# Substitutions in a minibinder against a bifunctional folate enzyme

The target was the bifunctional 5,10-methylene-tetrahydrofolate dehydrogenase/cyclohydrolase from an unclassified Parcubacteria group organism.

Target sequence: MAIRVDGKSLARSILNEVRKDSAFSALQRKTLLVISVDPSSETVRFIEAKRKIAEDLGIGFSAETLPSDIDPTAFAGHIRSRVYAPDIAGIIIQLPLPTRLDVRQVFNALPVSKDVDVLSEAAFHNYFFNESPVIPPVTGAIDRICQEYRIDVKGKFVAILGAGKLIGAPTLAWFAKQGAQVCSFCDSASTICNILQQADIVVSGIGKPGYVTGAMLKPGVVVFDAGFTVAGGKVLGDFSKDALEGKASLYTPVPGGIGPLTVALIFKNALELHKQYQLI

Starting binder sequence: MKNRPNVLIIDDDDDDDDLELLKKFQEIIEKYLKYKDEDLSPEEQEEDQEEILEDFREFMRDYYKSKQGGYS

A model of the two together, with the target as the first chain:
Amino acid sequence: MAIRVDGKSLARSILNEVRKDSAFSALQRKTLLVISVDPSSETVRFIEAKRKIAEDLGIGFSAETLPSDIDPTAFAGHIRSRVYAPDIAGIIIQLPLPTRLDVRQVFNALPVSKDVDVLSEAAFHNYFFNESPVIPPVTGAIDRICQEYRIDVKGKFVAILGAGKLIGAPTLAWFAKQGAQVCSFCDSASTICNILQQADIVVSGIGKPGYVTGAMLKPGVVVFDAGFTVAGGKVLGDFSKDALEGKASLYTPVPGGIGPLTVALIFKNALELHKQYQLI
Amino acid sequence: MKNRPNVLIIDDDDDDDDLELLKKFQEIIEKYLKYKDEDLSPEEQEEDQEEILEDFREFMRDYYKSKQGGYS
């Protein structure tokens, strides 16, 4: 019988760690700023989930929506005008952004000290070279699940679907650095089925509801479902029911798996960045 | 001998910018893991450090050209 990860319980544990940290009272005098462009109703729901957690923690929370036609230079300028405010502890650029925007200039306006999602080149550099107190929230969620459920990844064969996306590459690096053998895919192709049938661990963030089926997986596989698709008012992951209940030994559900952990880890990252950079 | 990452198997769509991106990142990871091995000479370490940093800068330029993904 497959173990179903309790992401909400783990998220609560992470937030309790934040509350117990000696720097928490300093963080309570600060604000997390969320910046969005053209948010969907689903994206607004994600922003409000973060607001609720900030309120429960007593941390300031501000959400701004920029004009839908904003250009990257103006967007970066807006970010820069906000990063020097001493009361801003972290800046969240709420994804997705309009596809017309070249995000490089926007993300690189974030200083590492306030980049809680590890979006900037400087923040990703520090993460990759083990010079950062924080890691990208999705990768951090996987790390925390592996710790809690005692999943030993060393020597395991890991398949990652969607590694070329912003969240997939940090996770690829994490598994490789843990000593896993990692195979990554950008797209769906016939060769994927051969590889997935050999994988001890499968991670997916491709956003294709139910794409990974039980026939594609070996019995006892560990599943990390980072997919998040809203269809027909329901939140769907990338794995079918038979993949999770018929093949996996352990899996993250959607909803209630990785998602809650990533939100909690944004607050943990804000705390750790505050600790690292407030005293320099 | 320590465990090493295997060669990444990547979709063979020749027009896929993500394929080239992942090949570049795989090479960076493999060089990084070799660099961290204890038995490298000083010359090997210095050369590898410079290569890794330059490759990483190139990777980051292409990384942002790919579509932003996921959720946050």

All structures here were computed rather than measured, so read every effect on binding as a prediction.

## F25Y, F59Q and K67R

This variant's predicted affinity sank far below that of the parent sequence, the best design so far. In the binder's first helix, F25 had rested against target F128, A169, L172 and A173, while F59 and K67 in the second helix only grazed the target. No reliable complex emerged, leaving the responsible substitution unclear.

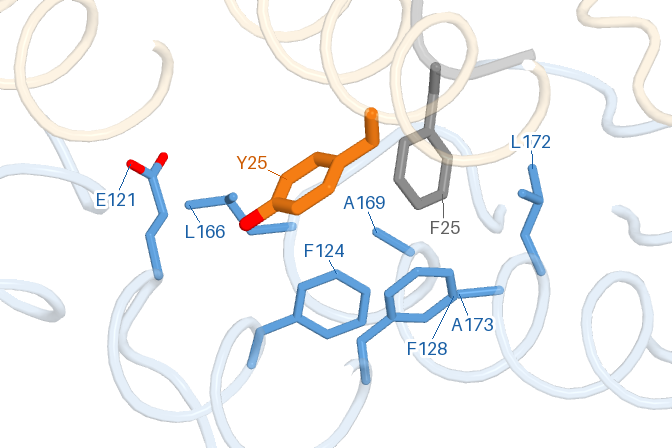
F25Y near target F128, A169, L172 and A173, with the old side chain gray, the new one orange and target residues blue. Throughout, dashed lines are the polar contacts of just the one model drawn; the discussion ignores those that don't recur across predictions.

## I9V and Y63E

Predicted binding dropped steeply. Binder I9 had only brushed target S184, but Y63 had covered target F124, L166 and A169 and hydrogen-bonded to the L166 backbone. The variant could not be placed with confidence. Putting a charge on that nonpolar patch was the likelier problem, though it was not tested alone.

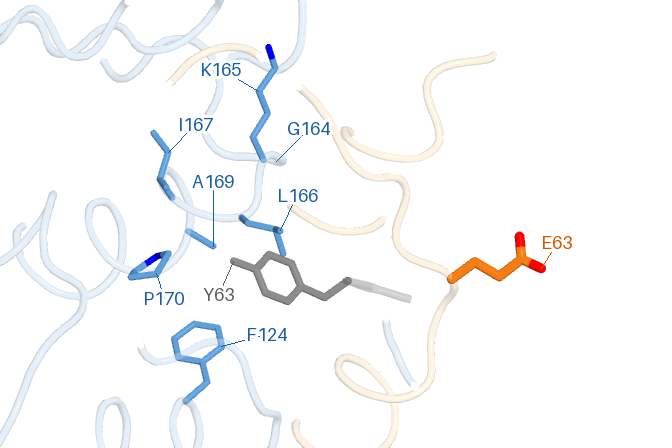
Y63E laid onto the parent's pose, near target F124, L166 and A169.

## D18T and R61E

This variant was expected to bind about as well as the parent sequence. Binder T18 kept the aspartate's contact with target C186. In the second helix, E61 replaced a positive charge beside target R104 with a salt bridge. That attractive pairing brought no net gain, perhaps because water competes well for surface charges.

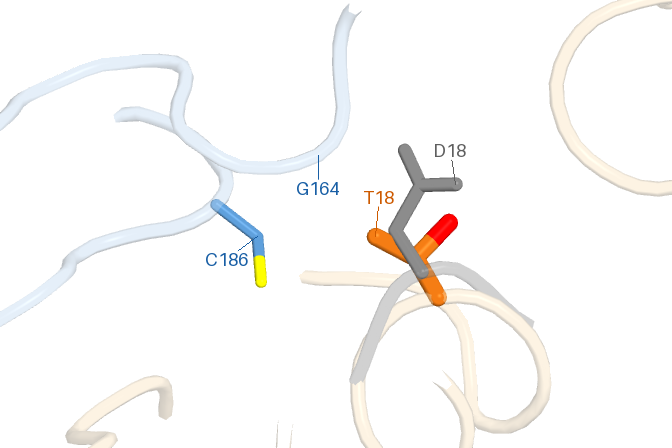
D18T with target G164 and C186.

## R4K, I10M and D11E

The modelled variant associated about as readily as the parent sequence. On the binder's strand, M10 lay against target C183, F185 and I195 and made a backbone hydrogen bond with S184, where I10 had shown only faint contact. Loop residues K4 and E11 made no lasting contact. The richer contacts at position 10 did not explain the flat result.

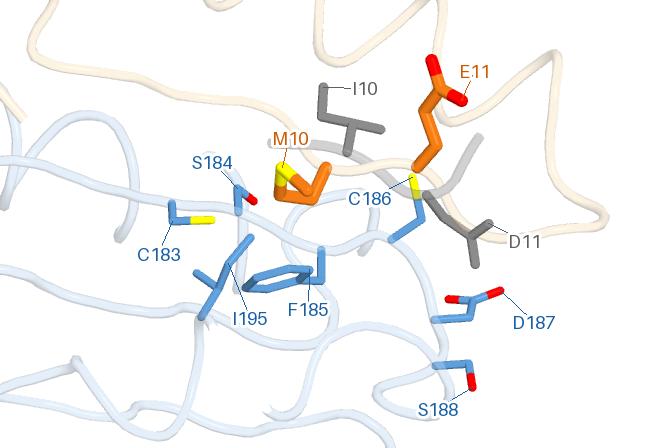
I10M and D11E near target C183, S184, F185 and I195.

## D18G and L19F

The predicted interface was roughly as good as the parent's. Glycine loosened binder position 18's contact with target C186, and F19 skimmed that residue just as L19 had. Tolerating both a lost side chain and a larger one suggested that this stretch of the first helix contributed little.

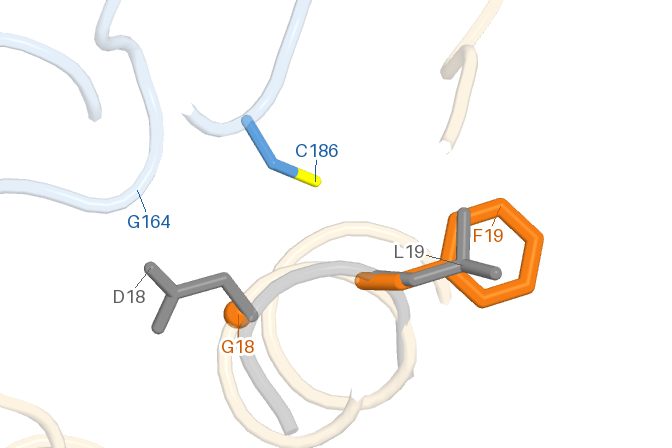
D18G and L19F with target G164 and C186.

## L22I and F25V

Computed affinity fell far below the parent's, and no dependable pose was found. Binder L22 had touched target A163 and G164, while F25 filled the patch around F128 and L172. Both replacements were beta-branched, which suits helices less well, and valine has much less reach than phenylalanine. Either effect could have mattered.

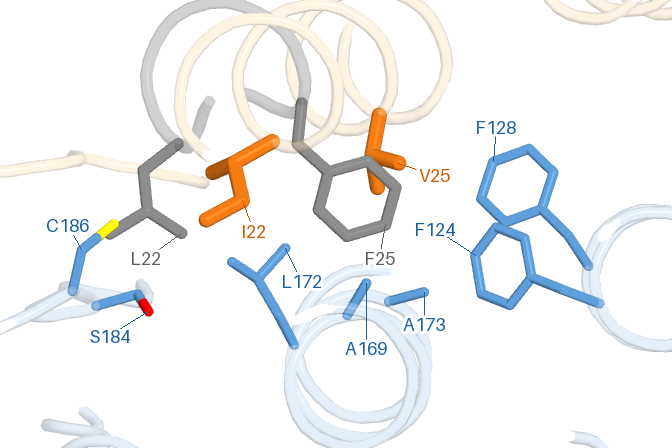
L22I and F25V near target F128, A169, L172 and C186.

## L22D, L33I and Q68E

Binding went down in the prediction. Binder D22 traded contact with target A163 and G164 for a salt bridge to K165, and I33 settled against A176. E68 left target L97 for hydrogen bonds to the K165 and L166 backbone. Meanwhile, binder Y63 lost target F124, so the new polar contacts may have come at the cost of nonpolar burial.

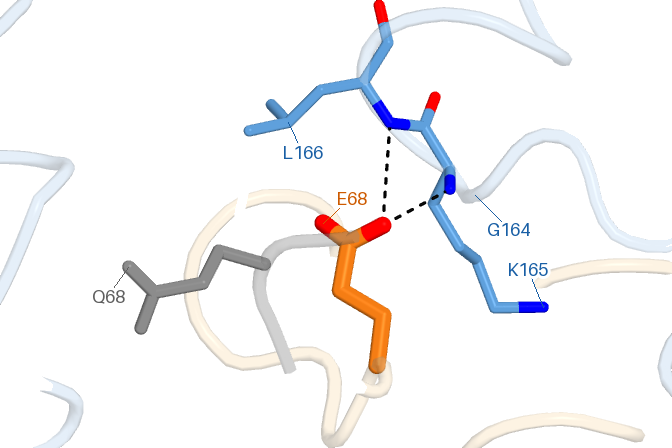
Q68E near target G164, K165 and L166, with the old binder laid onto the new pose.

## L8I, F25D and I28F

This variant was expected to bind much less tightly than the parent sequence, and its placement was uncertain. Binder L8 had leaned on target C183, and both F25 and I28 on F128. Aspartate at 25 was the natural suspect, since burying a charge among hydrophobic residues is costly, but the other substitutions could have contributed.

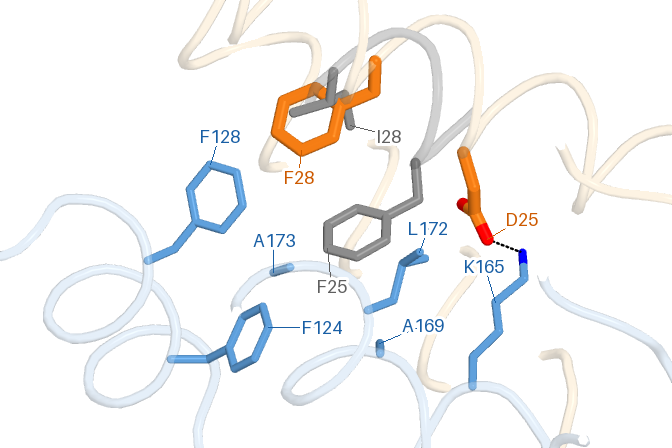
F25D and I28F near target F124, F128, A169 and L172.

## N6D, F25L and Y32F

The variant was predicted to associate less readily than the parent sequence. Binder D6 made a backbone hydrogen bond with target V182. L25 retained only A169 from the phenylalanine's patch, while F32 stayed against target F128, F129 and K177 but gave up the tyrosine's hydrogen bond to N130. Reduced coverage at 25 was a plausible cause, though not an isolated one.

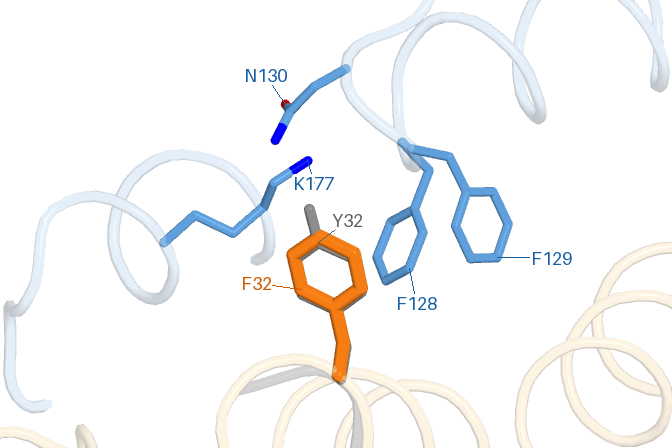
Y32F with target F128, F129, N130 and K177.

## L33D and M60R

The computed interface was far worse than the parent's, with no trustworthy pose. Binder L33 had lain at the edge of target A176 and K177, and M60 against E121 and F124. Both substitutions replaced a hydrophobic side chain with a charged one, and oppositely charged target neighbors apparently could not compensate.

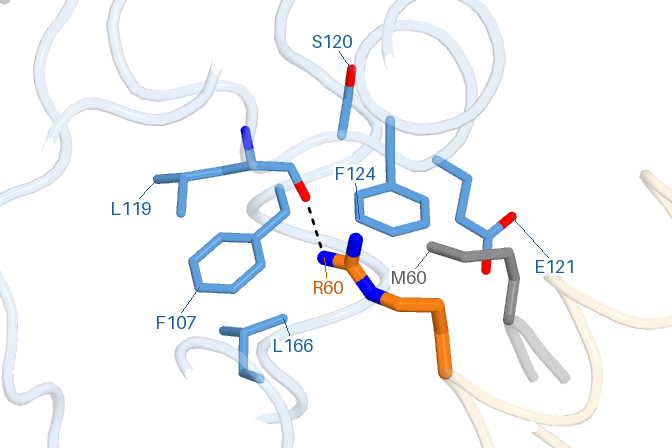
M60R near target F107, E121, F124 and L166.

## F25H and F56L

Predicted affinity fell below the parent's. Binder H25 hydrogen-bonded to the backbone of target A169 but lost F128 and A173. In the second helix, L56 kept target F124, H125 and F128 but no longer reached F129. Binder Y63 also lost F124. Despite new contacts elsewhere, smaller side chains seemed to cover the target's aromatic cluster less well.

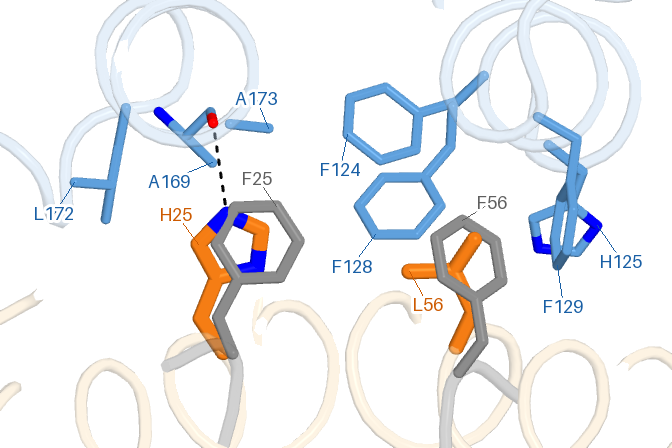
F25H and F56L with target F124, F128, F129 and A169.

## N3K and S72Q

Modelled binding stayed about where it was. Binder position 3 remained free of persistent contact. At the C-terminus, Q72 hydrogen-bonded to target Q94 and touched L95, where serine had just grazed F46. Chain ends are often mobile, which may be why these contacts brought no clear benefit.

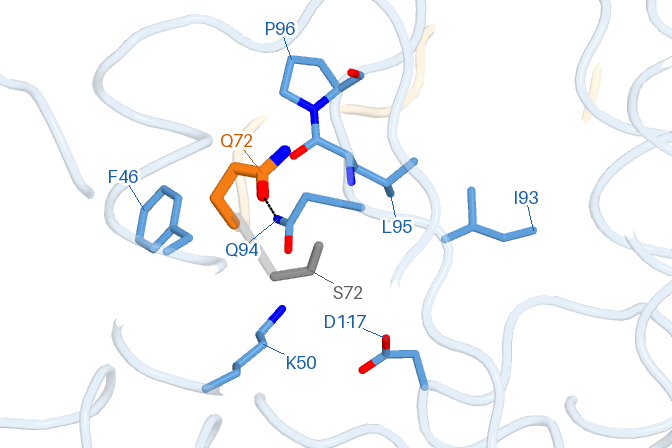
S72Q near target F46, Q94 and L95.

## F25Y and L53K

This variant was expected to bind more tightly, and it became the parent sequence. Binder Y25 kept target F128, A169 and L172, lost A173, and added a hydrogen bond to the A169 backbone. K53 preserved the leucine's contacts with target H125 and F129 while forming a salt bridge with E131.

Each substitution thus added a polar interaction while keeping most of the nonpolar contact, though their shares of the gain were unknown. Tyrosine clearly could be accommodated at 25, which cast suspicion on F59Q, K67R or the combination in the first variant.

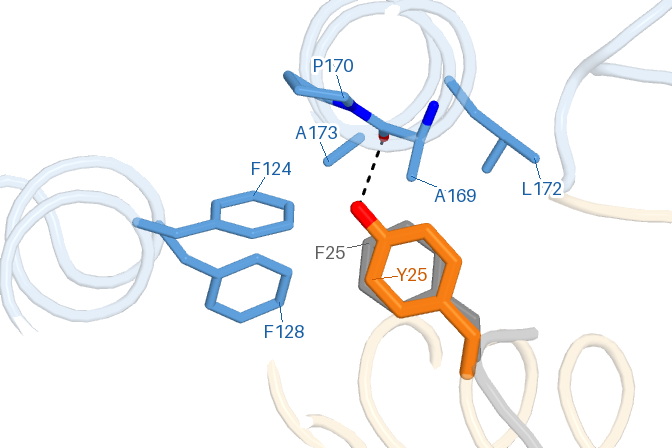
F25Y with target F128, A169, L172 and A173.

## L8K, Q49L and S72H

In the prediction, this variant associated more readily than the parent sequence, which it replaced. Binder K8 touched target C183 and made backbone hydrogen bonds with V182 and S184, just as L8 did in the updated parent. L49 sat against target F129, which glutamine had only skimmed, and H72 exchanged scattered light contacts for one with F228. Extra hydrophobic cover on F129 was an appealing explanation, but binder P5 also gained target A176 and G179.

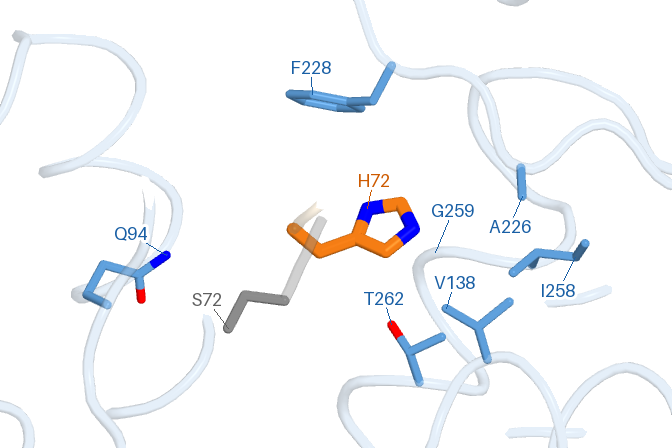
S72H near target Q94, F228 and T262.

## I29F and K53S

The predicted interface was much worse than the parent's. Binder F29 reached target A176 and K177 but lost L172, and nearby L33 lost its own contacts with A176 and K177, suggesting that the ring crowded it out. S53 hydrogen-bonded to target H125 but gave up both F129 and the E131 salt bridge. Either substitution could have driven the decline.

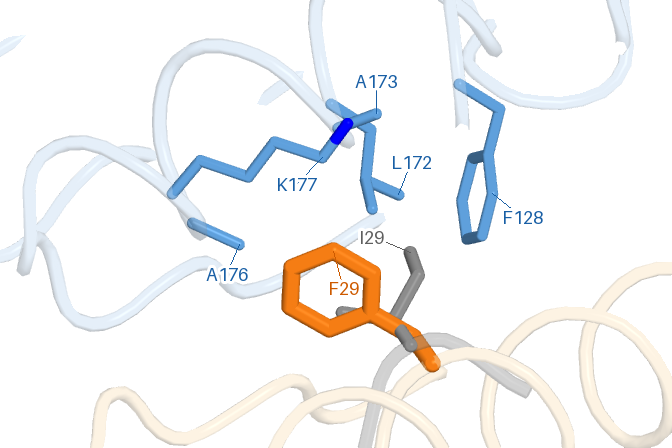
I29F with target F128, L172, A176 and K177.

## N3K, K53R and H72E

Computed affinity stayed roughly level with the parent's. Binder R53 kept target F129 and the E131 salt bridge and hydrogen-bonded to H125, consistent with either long, positive side chain suiting this spot. K3 lost the asparagine's contact with target K154, and position 72 moved from F228 to F46, again suggesting tolerant chain ends.

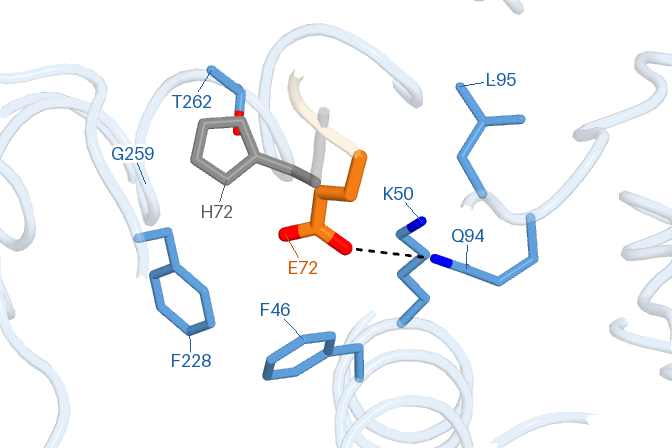
H72E near target F46, K50 and F228.

## Y32F and K67L

Predicted binding went up, and both substitutions were kept. Binder F32 lost the hydrogen bond to target N130 but still touched it, along with F128, F129 and K177. L67 nestled against target K165 and L166, which lysine had only brushed, and binder S66 gained a backbone hydrogen bond to K165.

Leucine may have helped by adding nonpolar contact and removing a positive charge near target K165. Y32F had now appeared in both a weaker and a stronger variant, so its own effect remained unresolved.

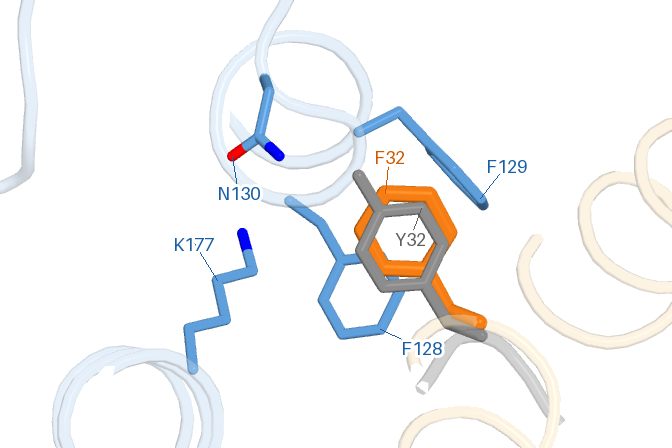
Y32F beside target F128, F129, N130 and K177.

## The resulting binder

That last variant was the best overall, combining L8K, F25Y, Y32F, Q49L, L53K, K67L and S72H. It had a confidently modelled interface and was predicted to bind far better than the starting design.

Final binder sequence: MKNRPNVKIIDDDDDDDDLELLKKYQEIIEKFLKYKDEDLSPEEQEEDLEEIKEDFREFMRDYYKSLQGGYH

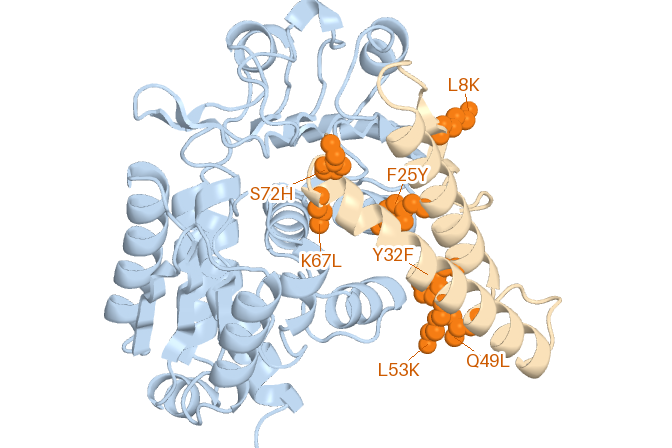
The whole final complex, with the target pale blue, the binder pale orange and the side chains that differ from the start as orange spheres.

## What the predictions favored

The predictions favored broad hydrophobic cover of target F124, F128 and F129 and the adjoining A169, L172 and A173. That meant phenylalanine or tyrosine at binder positions 25 and 32, F56 and Y63, supported by the nonpolar L22, I28, I29, L33, L49 and M60. Binder Y64, never varied, extended the interface to target V103, R104, F107 and E121.

Around that core, the better models had lysine or arginine at binder position 53 to reach target E131, and leucine at 67 against K165 and L166. The binder's strand paired with target V182 and S184 through its backbone, accepting leucine or lysine at 8. In the final model, I10 made the same contacts as M10 had, so methionine was not needed for them.

The patterns to avoid were smaller side chains at binder positions 25, 53 and 56, extra bulk at 29, and charges at 22, 25, 33, 60 or 63, although each was tested only alongside other substitutions. Positions 3, 4, 18, 19 and 72 seemed permissive. New polar contacts looked most useful when the hydrophobic contacts around them survived.